# Side-chain requirements for a minibinder against a HicB family antitoxin

A surface that mixes aromatic and aliphatic side chains with charged groups and exposed backbone poses a problem of balance. A binder must cover the nonpolar patches while compensating any polar group that it cuts off from water. The surface in question belongs to a HicB family antitoxin from a type II toxin-antitoxin system of Bacillaceae, and the binder is an 88-residue minibinder. All structures and outcomes here are computed, and none comes from a measurement.

The target sequence, which may be one domain of the protein: MAVYKYYSLVDWSVEDNVYLVSFPDIENCFTFGDTLSKAIDMAKDALGSILAVEEEQGRYIPKPSPARMIKIPEGASLIHIVVDTKDYE

The starting binder: MSSLEEIFKDFIRNFAKILSNSKFSRKLVARRAKIFLETSPPFAKYFERHKALKKFFKFINKVDLDDLSEEDLEKLKEEVEEALKELE

Backbone model:
Amino acid sequence: MAVYKYYSLVDWSVEDNVYLVSFPDIENCFTFGDTLSKAIDMAKDALGSILAVEEEQGRYIPKPSPARMIKIPEGASLIHIVVDTKDYE
Amino acid sequence: MSSLEEIFKDFIRNFAKILSNSKFSRKLVARRAKIFLETSPPFAKYFERHKALKKFFKFINKVDLDDLSEEDLEKLKEEVEEALKELE
């Protein structure tokens, strides 16, 4: 069980009318929310639940990239997400 | 390709993994199911193309998430696996 800190990319999708969230360092870790606050809450849930599974399976968890190494698409925001996998058991 | 479709697929994969491992609590299962219900309205158009996903959504709406039985968990596992096959 551990505390993890990763940057997320949060962007408003005109097509889907939601905020979309992705994690540059965590493959297949996506979520969304109809408000920014909801999208961030869902990002914590997605990251925490995925990392809890990865810990249980003994899989390698990538090291987080520093903010300066992350390319931020136009209109997107970089948001720091912190989770403790203890909360996802 | 729709980013929302990929989000649902990733959600279903993670949920399937949680349901397949007894280490994860019913509290976590209930929380993931409630999130699915809360976020599913924008995806109504995808349910018409994905019968197993629609069936899974209907079951989650019927089950008492605050009092999940072993039968409920086994049914959830079955439904999520069928939805994952359909989305693959």

Each design makes one swap in the reference, which is the best binder so far and initially the starting sequence. Swaps always name binder residues.

## The binder's helices and loops

Putting R32->Y into the binder lowers its predicted affinity for the target. The swap replaces a flexible, positively charged side chain on helix 2 with a neutral aromatic ring. Neither this design nor the starting binder can be placed reliably on the target, so no contact can be blamed. R32 stays.

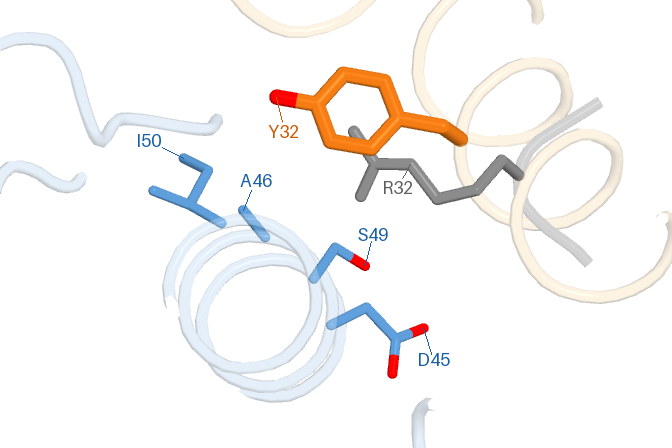
R32->Y is shown with the old side chain in gray, the new one in orange, and target residues D45, A46, S49 and I50 in blue. The close-ups each come from a single predicted structure, whose polar contacts are dashed; a bond that most other predictions lack is treated as absent in the text.

The prediction for E38->A places it below the reference. Alanine generally suits a helix, but here it also removes a carboxylate from helix 2. The binding geometry is uncertain with either residue, which leaves the decline unexplained, and the swap is dropped.

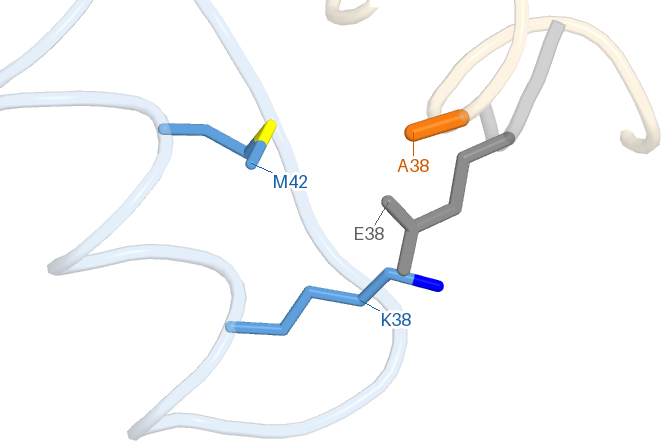
E38->A is shown with target K38 and M42.

On this prediction, I18->L would make binding weaker. This helix 1 position keeps its size and nonpolar character, with the branch point moving one carbon farther from the backbone. There is no dependable model of either complex to show why that matters, and isoleucine is retained.

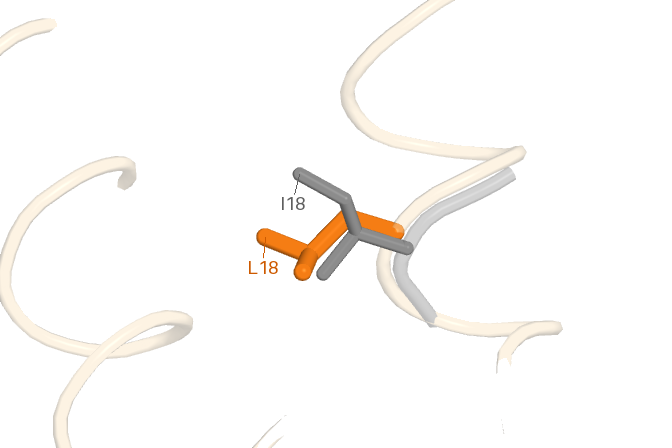
I18->L is shown with the old binder laid onto the new pose and no target residue close enough to draw.

With S3->W in the binder, expected affinity falls. A large indole replaces a small hydroxyl side chain in the loop before helix 1. The added nonpolar surface does not give the binder a defined position on the target, and the reference is unchanged.

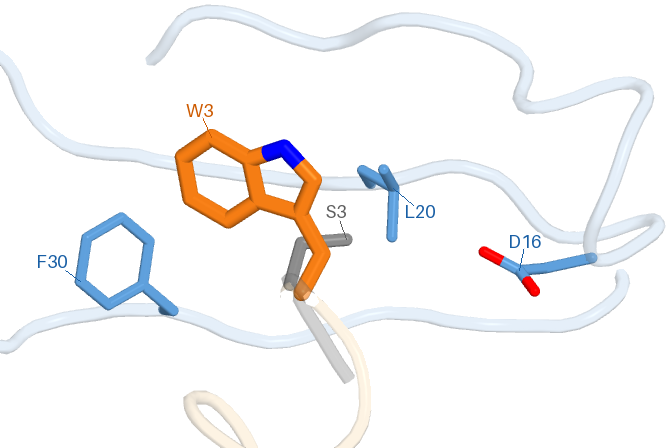
S3->W is shown with target D16, L20 and F30.

Modelled against the target, N21->Y ranks below the reference. In the loop between helices 1 and 2, a compact amide gives way to a phenol, which can still form hydrogen bonds but needs more room. The complex remains unresolved, so the cause is unknown. N21 stays.

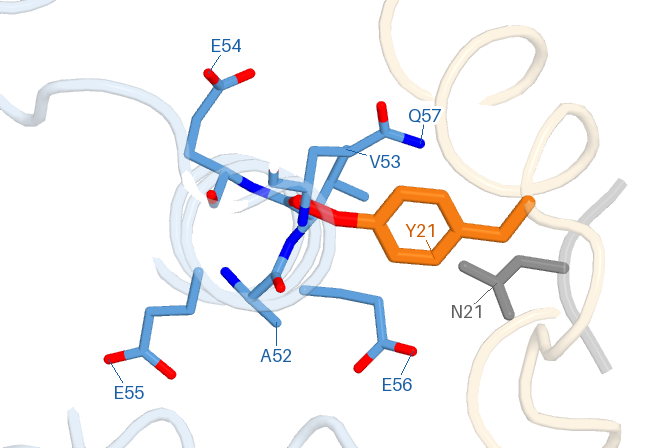
N21->Y is shown with the target stretch from A52 to Q57.

N14->S is predicted to weaken binding. Serine keeps this helix 1 position polar but shortens its reach and offers fewer ways to form hydrogen bonds. Neither version has trustworthy contacts to compare, and asparagine is kept.

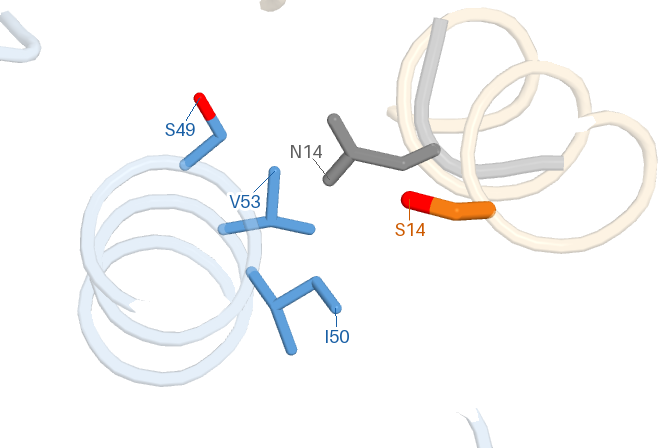
N14->S is shown with target S49, I50 and V53.

When L4->Y enters the binder, computed affinity drops. The swap trades an aliphatic side chain at the beginning of helix 1 for a larger, partly polar ring. How the binder sits on the target is again uncertain, and the starting sequence remains the reference.

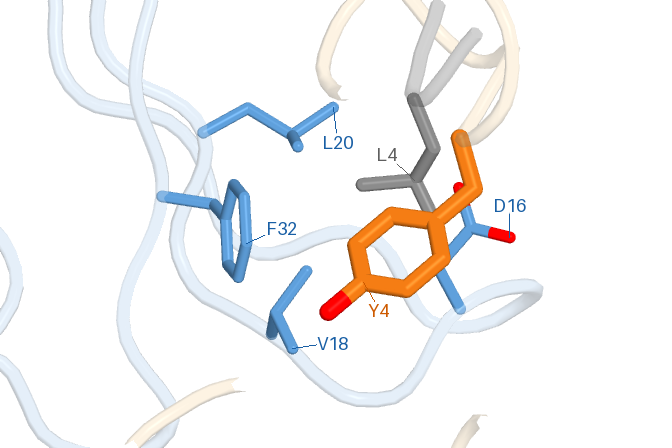
L4->Y is shown with target D16, V18, L20 and F32.

## The middle of helix 1

The prediction for D10->S places it far above the reference. With aspartate at this helix 1 position, the binder has no reliable placement. With serine it takes up a defined one, in which S10 hydrogen-bonds to the backbone of target N28 and F30 and rests against F30, a strand residue.

A likely explanation is that this spot needs a small, neutral hydrogen-bonding group. A hydroxyl can both donate and accept, whereas a charged carboxylate cannot donate, is costly to remove from water and is repelled by backbone carbonyl oxygens. The swap is carried forward, and this design becomes the reference.

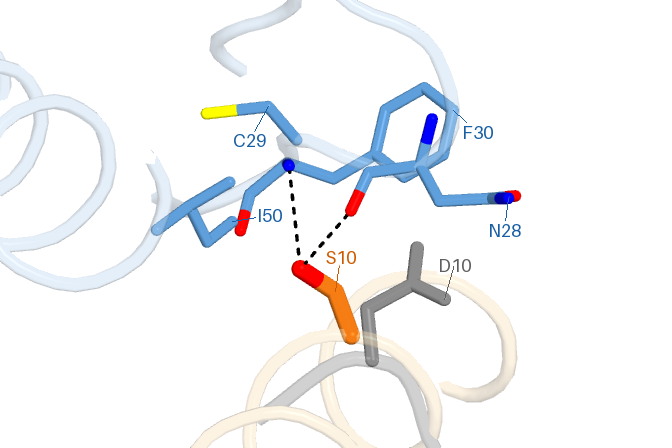
D10->S is shown with target N28, C29, F30 and I50.

On this prediction, S10->F would make binding much weaker. Phenylalanine touches target N28 but gives up the backbone hydrogen bonds and the packing against target F30. One helical turn away, binder N14 also loses contact with target I50. The ring has no hydroxyl to offer and probably holds helix 1 away from the surface, which supports the need for a small polar residue. S10 stays.

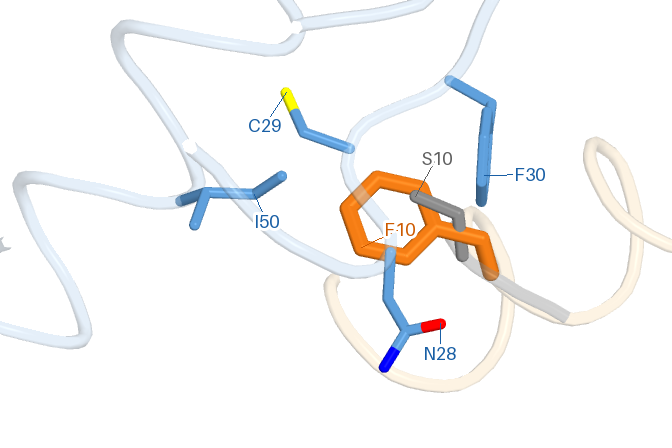
S10->F is shown with target N28, C29, F30 and I50.

Putting N14->L into the binder sharply lowers predicted affinity. In the reference, N14 reaches from helix 1 to a target helix, lying against S49 and I50 and hydrogen-bonding to the S49 backbone. Leucine preserves the packing but cannot make that bond. Elsewhere, binder K17 gains a salt bridge with target E54, while binder R31 loses its hydrogen bond to target Y88.

Since leucine is roughly the shape of asparagine, the missing amide is a plausible cause, although the more distant changes may contribute. The new salt bridge does not make up the difference, and the swap is discarded.

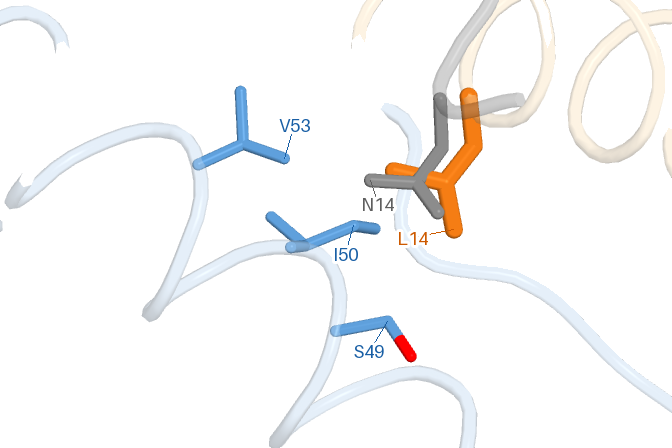
N14->L is shown with target S49, I50 and V53.

## The first turns of helix 2

Modelled against the target, L28->A comes out about level with the reference. Binder L28 lies against Y88 and E89 at the end of the target chain. Alanine keeps only the E89 contact, and the hydrogen bond from binder R31 to target Y88 disappears as well. These contacts with Y88 therefore seem dispensable, which also suggests that losing the same bond is not the main cost of N14->L. With no clear gain, the reference keeps leucine.

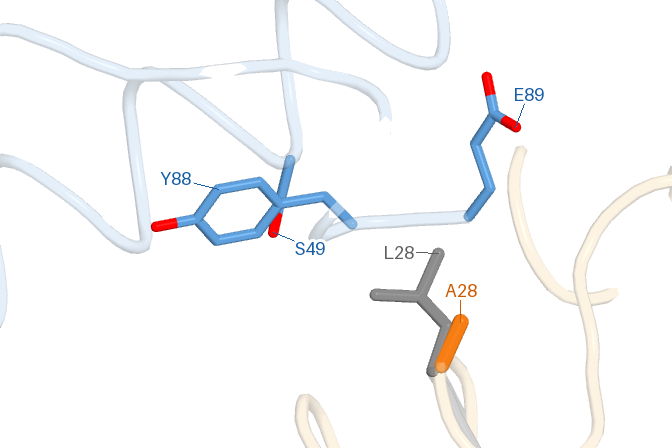
L28->A is shown with target S49, Y88 and E89.

R31->S is predicted to weaken binding. From helix 2, the arginine forms a salt bridge with target D45, hydrogen-bonds to the backbone of target D87, and both hydrogen-bonds to and lies against target Y88. Serine makes no lasting contact with the target, presumably because it lacks the reach and charge to span these groups. Binder N14 gains a hydrogen bond to target S49, but this does not offset the loss. R31 stays.

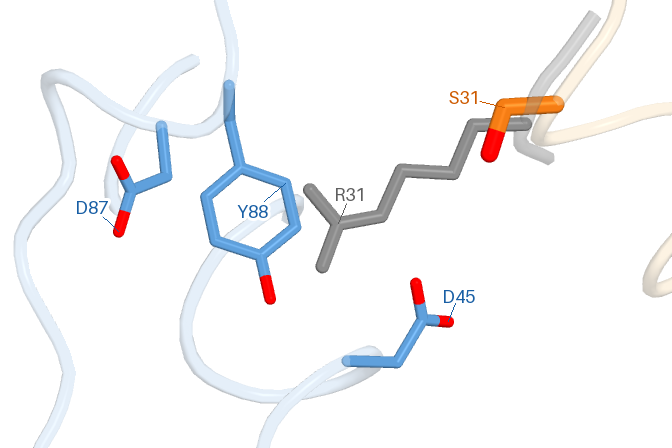
R31->S is shown with target D45, D87 and Y88.

With R31->Y in the binder, expected affinity falls steeply. The arginine's network with target D45, D87 and Y88 gives way to a complex too uncertain for contacts to be assigned. Tyrosine could in principle stack against a ring or donate a hydrogen bond, but it cannot balance the charge of D45. Its rigid bulk may add a penalty that serine avoids. The design is set aside.

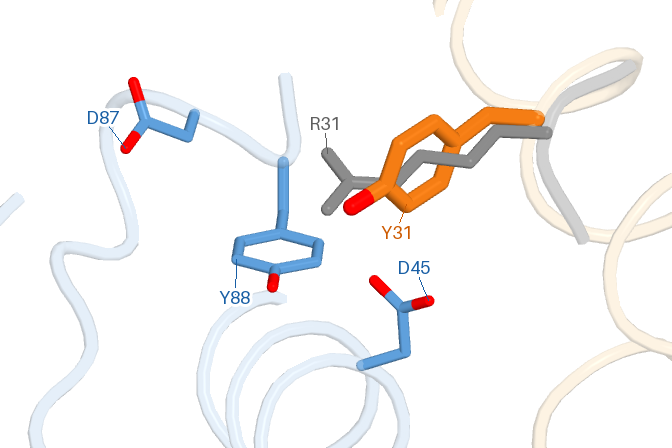
R31->Y is shown with the variant laid onto the earlier design's pose, beside target D45, D87 and Y88.

The prediction for R32->L places it far below the reference. Binder R32 hydrogen-bonds to target S49 and packs against it, whereas the leucine design no longer settles into a reliable position. Leucine supplies hydrocarbon surface but has no polar tip, so the hydrogen bonding or charge of the guanidinium group probably matters. The earlier decline with R32->Y fits this reading, though it comes from a binder with no defined interface. R32 is retained.

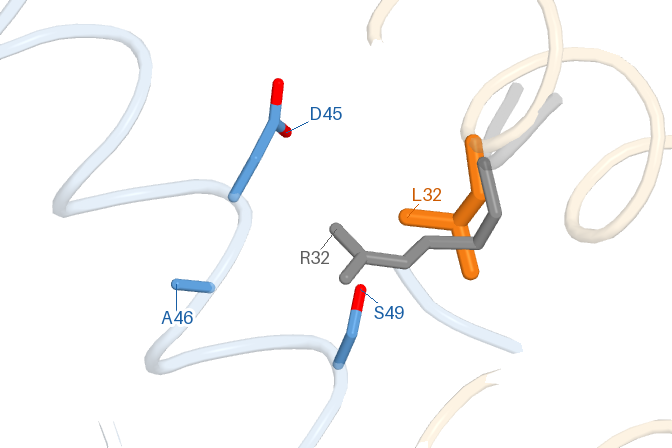
R32->L is shown with the variant laid onto the earlier design's pose, beside target D45, A46 and S49.

## Across the target's strands and helix

On this prediction, S3->G would leave binding about the same. In the binder's N-terminal loop, serine rests against L20 on a target strand, while glycine only grazes it. Binder K17 also gains a salt bridge with target E54. Either both changes are minor or they offset each other, and in either case the L20 contact does not appear essential. The swap is not carried forward.

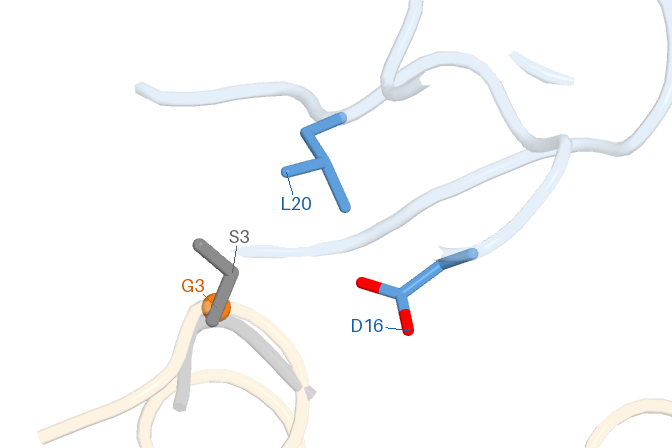
S3->G is shown with target D16 and L20.

When R31->I enters the binder, computed affinity drops sharply. A branched hydrocarbon replaces the helix 2 side chain that links target D45, D87 and Y88, and the binder's placement becomes uncertain. Small polar, aromatic and aliphatic replacements all fare worse than arginine here, which points to its combination of length, positive charge and hydrogen-bond donors. The reference is unchanged.

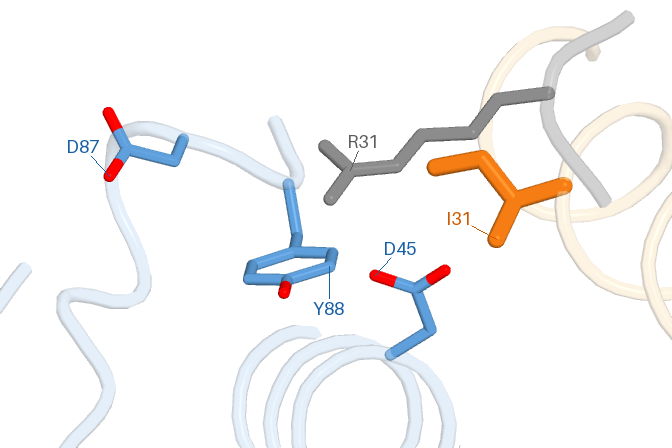
R31->I is shown with target D45, D87 and Y88.

Modelled against the target, I7->V ranks above the reference. Isoleucine on helix 1 lies across target strand residues F30, T31 and F32, and valine, one carbon smaller, touches the same residues. The differences appear elsewhere: binder S2 now meets target F30, binder N14 gains a hydrogen bond to target S49, and binder S3 leaves target L20.

The contacts at position 7 do not themselves explain the gain. One possibility is that the shorter side chain lets helix 1 seat more comfortably while still covering the aromatic patch. This design, carrying both V7 and S10, becomes the reference.

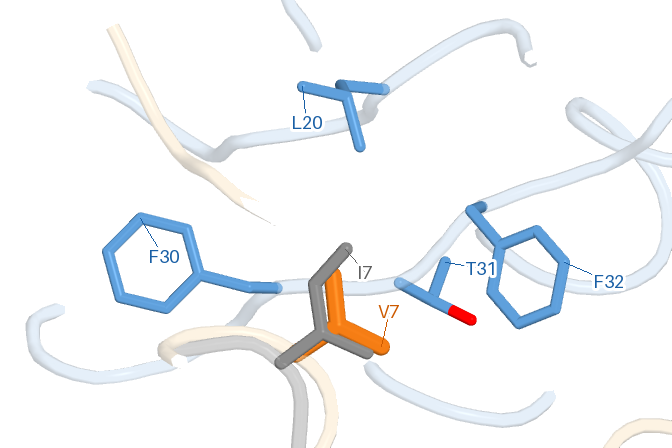
I7->V is shown with target L20, F30, T31 and F32.

F24->Y is predicted to make binding much weaker. From the loop between helices 1 and 2, phenylalanine nestles against A52, V53 and E56 on the target helix. Tyrosine holds no steady contact with the target, and binder N14 and R32 each lose a hydrogen bond to target S49. The only chemical difference is a hydroxyl, so the site probably lacks the room or the polar partner to accept it, and displacing the ring may disturb the neighbouring interface. F24 stays.

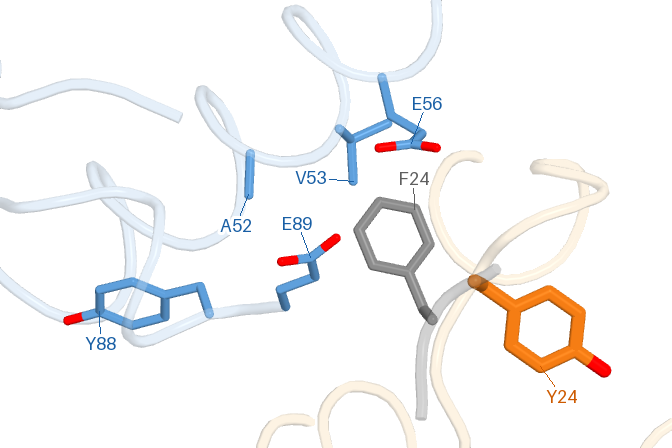
F24->Y is shown with target A52, V53, E56, Y88 and E89.

## The whole interface

The best design overall carries D10->S and I7->V. It ranks far above the starting binder in predicted binding, and its interface is modelled with confidence. The larger step comes from D10->S.

Its sequence: MSSLEEVFKSFIRNFAKILSNSKFSRKLVARRAKIFLETSPPFAKYFERHKALKKFFKFINKVDLDDLSEEDLEKLKEEVEEALKELE

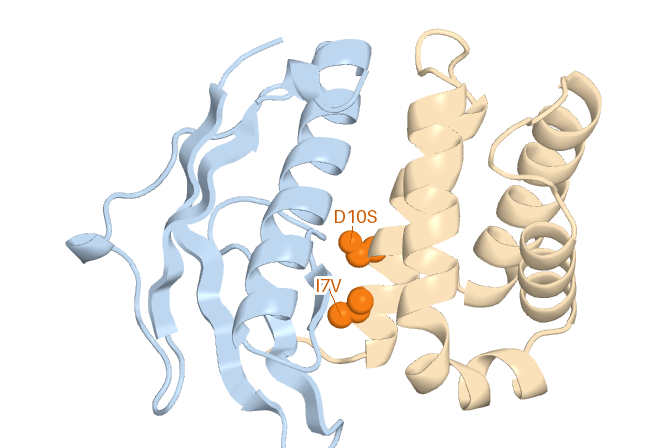
The final complex is shown with the target in pale blue, the binder in pale orange, and the side chains from I7->V and D10->S as orange spheres.

Along the target strand from F30 to F32, the predictions favor compact side chains on binder helix 1. Position 10 does best with serine, whose small neutral hydroxyl suits the backbone at target N28 and F30, and position 7 prefers valine to isoleucine. Binder L4, T39, P42 and F43 add packing around target F32, although their individual contributions are not isolated in this complex.

Along the target helix, the predictions favor polar partners near D45 and S49 and a nonpolar ring farther on. Binder N14 supplies an amide at target S49. Binder R31 and R32 both form salt bridges with target D45 in the final model, with R31 also reaching target D87 and Y88, and R32 bonding to target S49. Binder F24 covers target A52 and V53. Positions 3 and 28 of the binder appear more forgiving, since each accepts a smaller residue with little predicted change.

The predictions argue against an acid or a bulky ring at binder position 10, leucine in place of the amide at 14, an added hydroxyl at 24, and uncharged replacements for the arginines at 31 and 32. They favor a binder that fits closely against the strand, keeps phenylalanine on the helix's nonpolar patch, and meets the target's backbone, hydroxyl and carboxylate groups with matching polar side chains.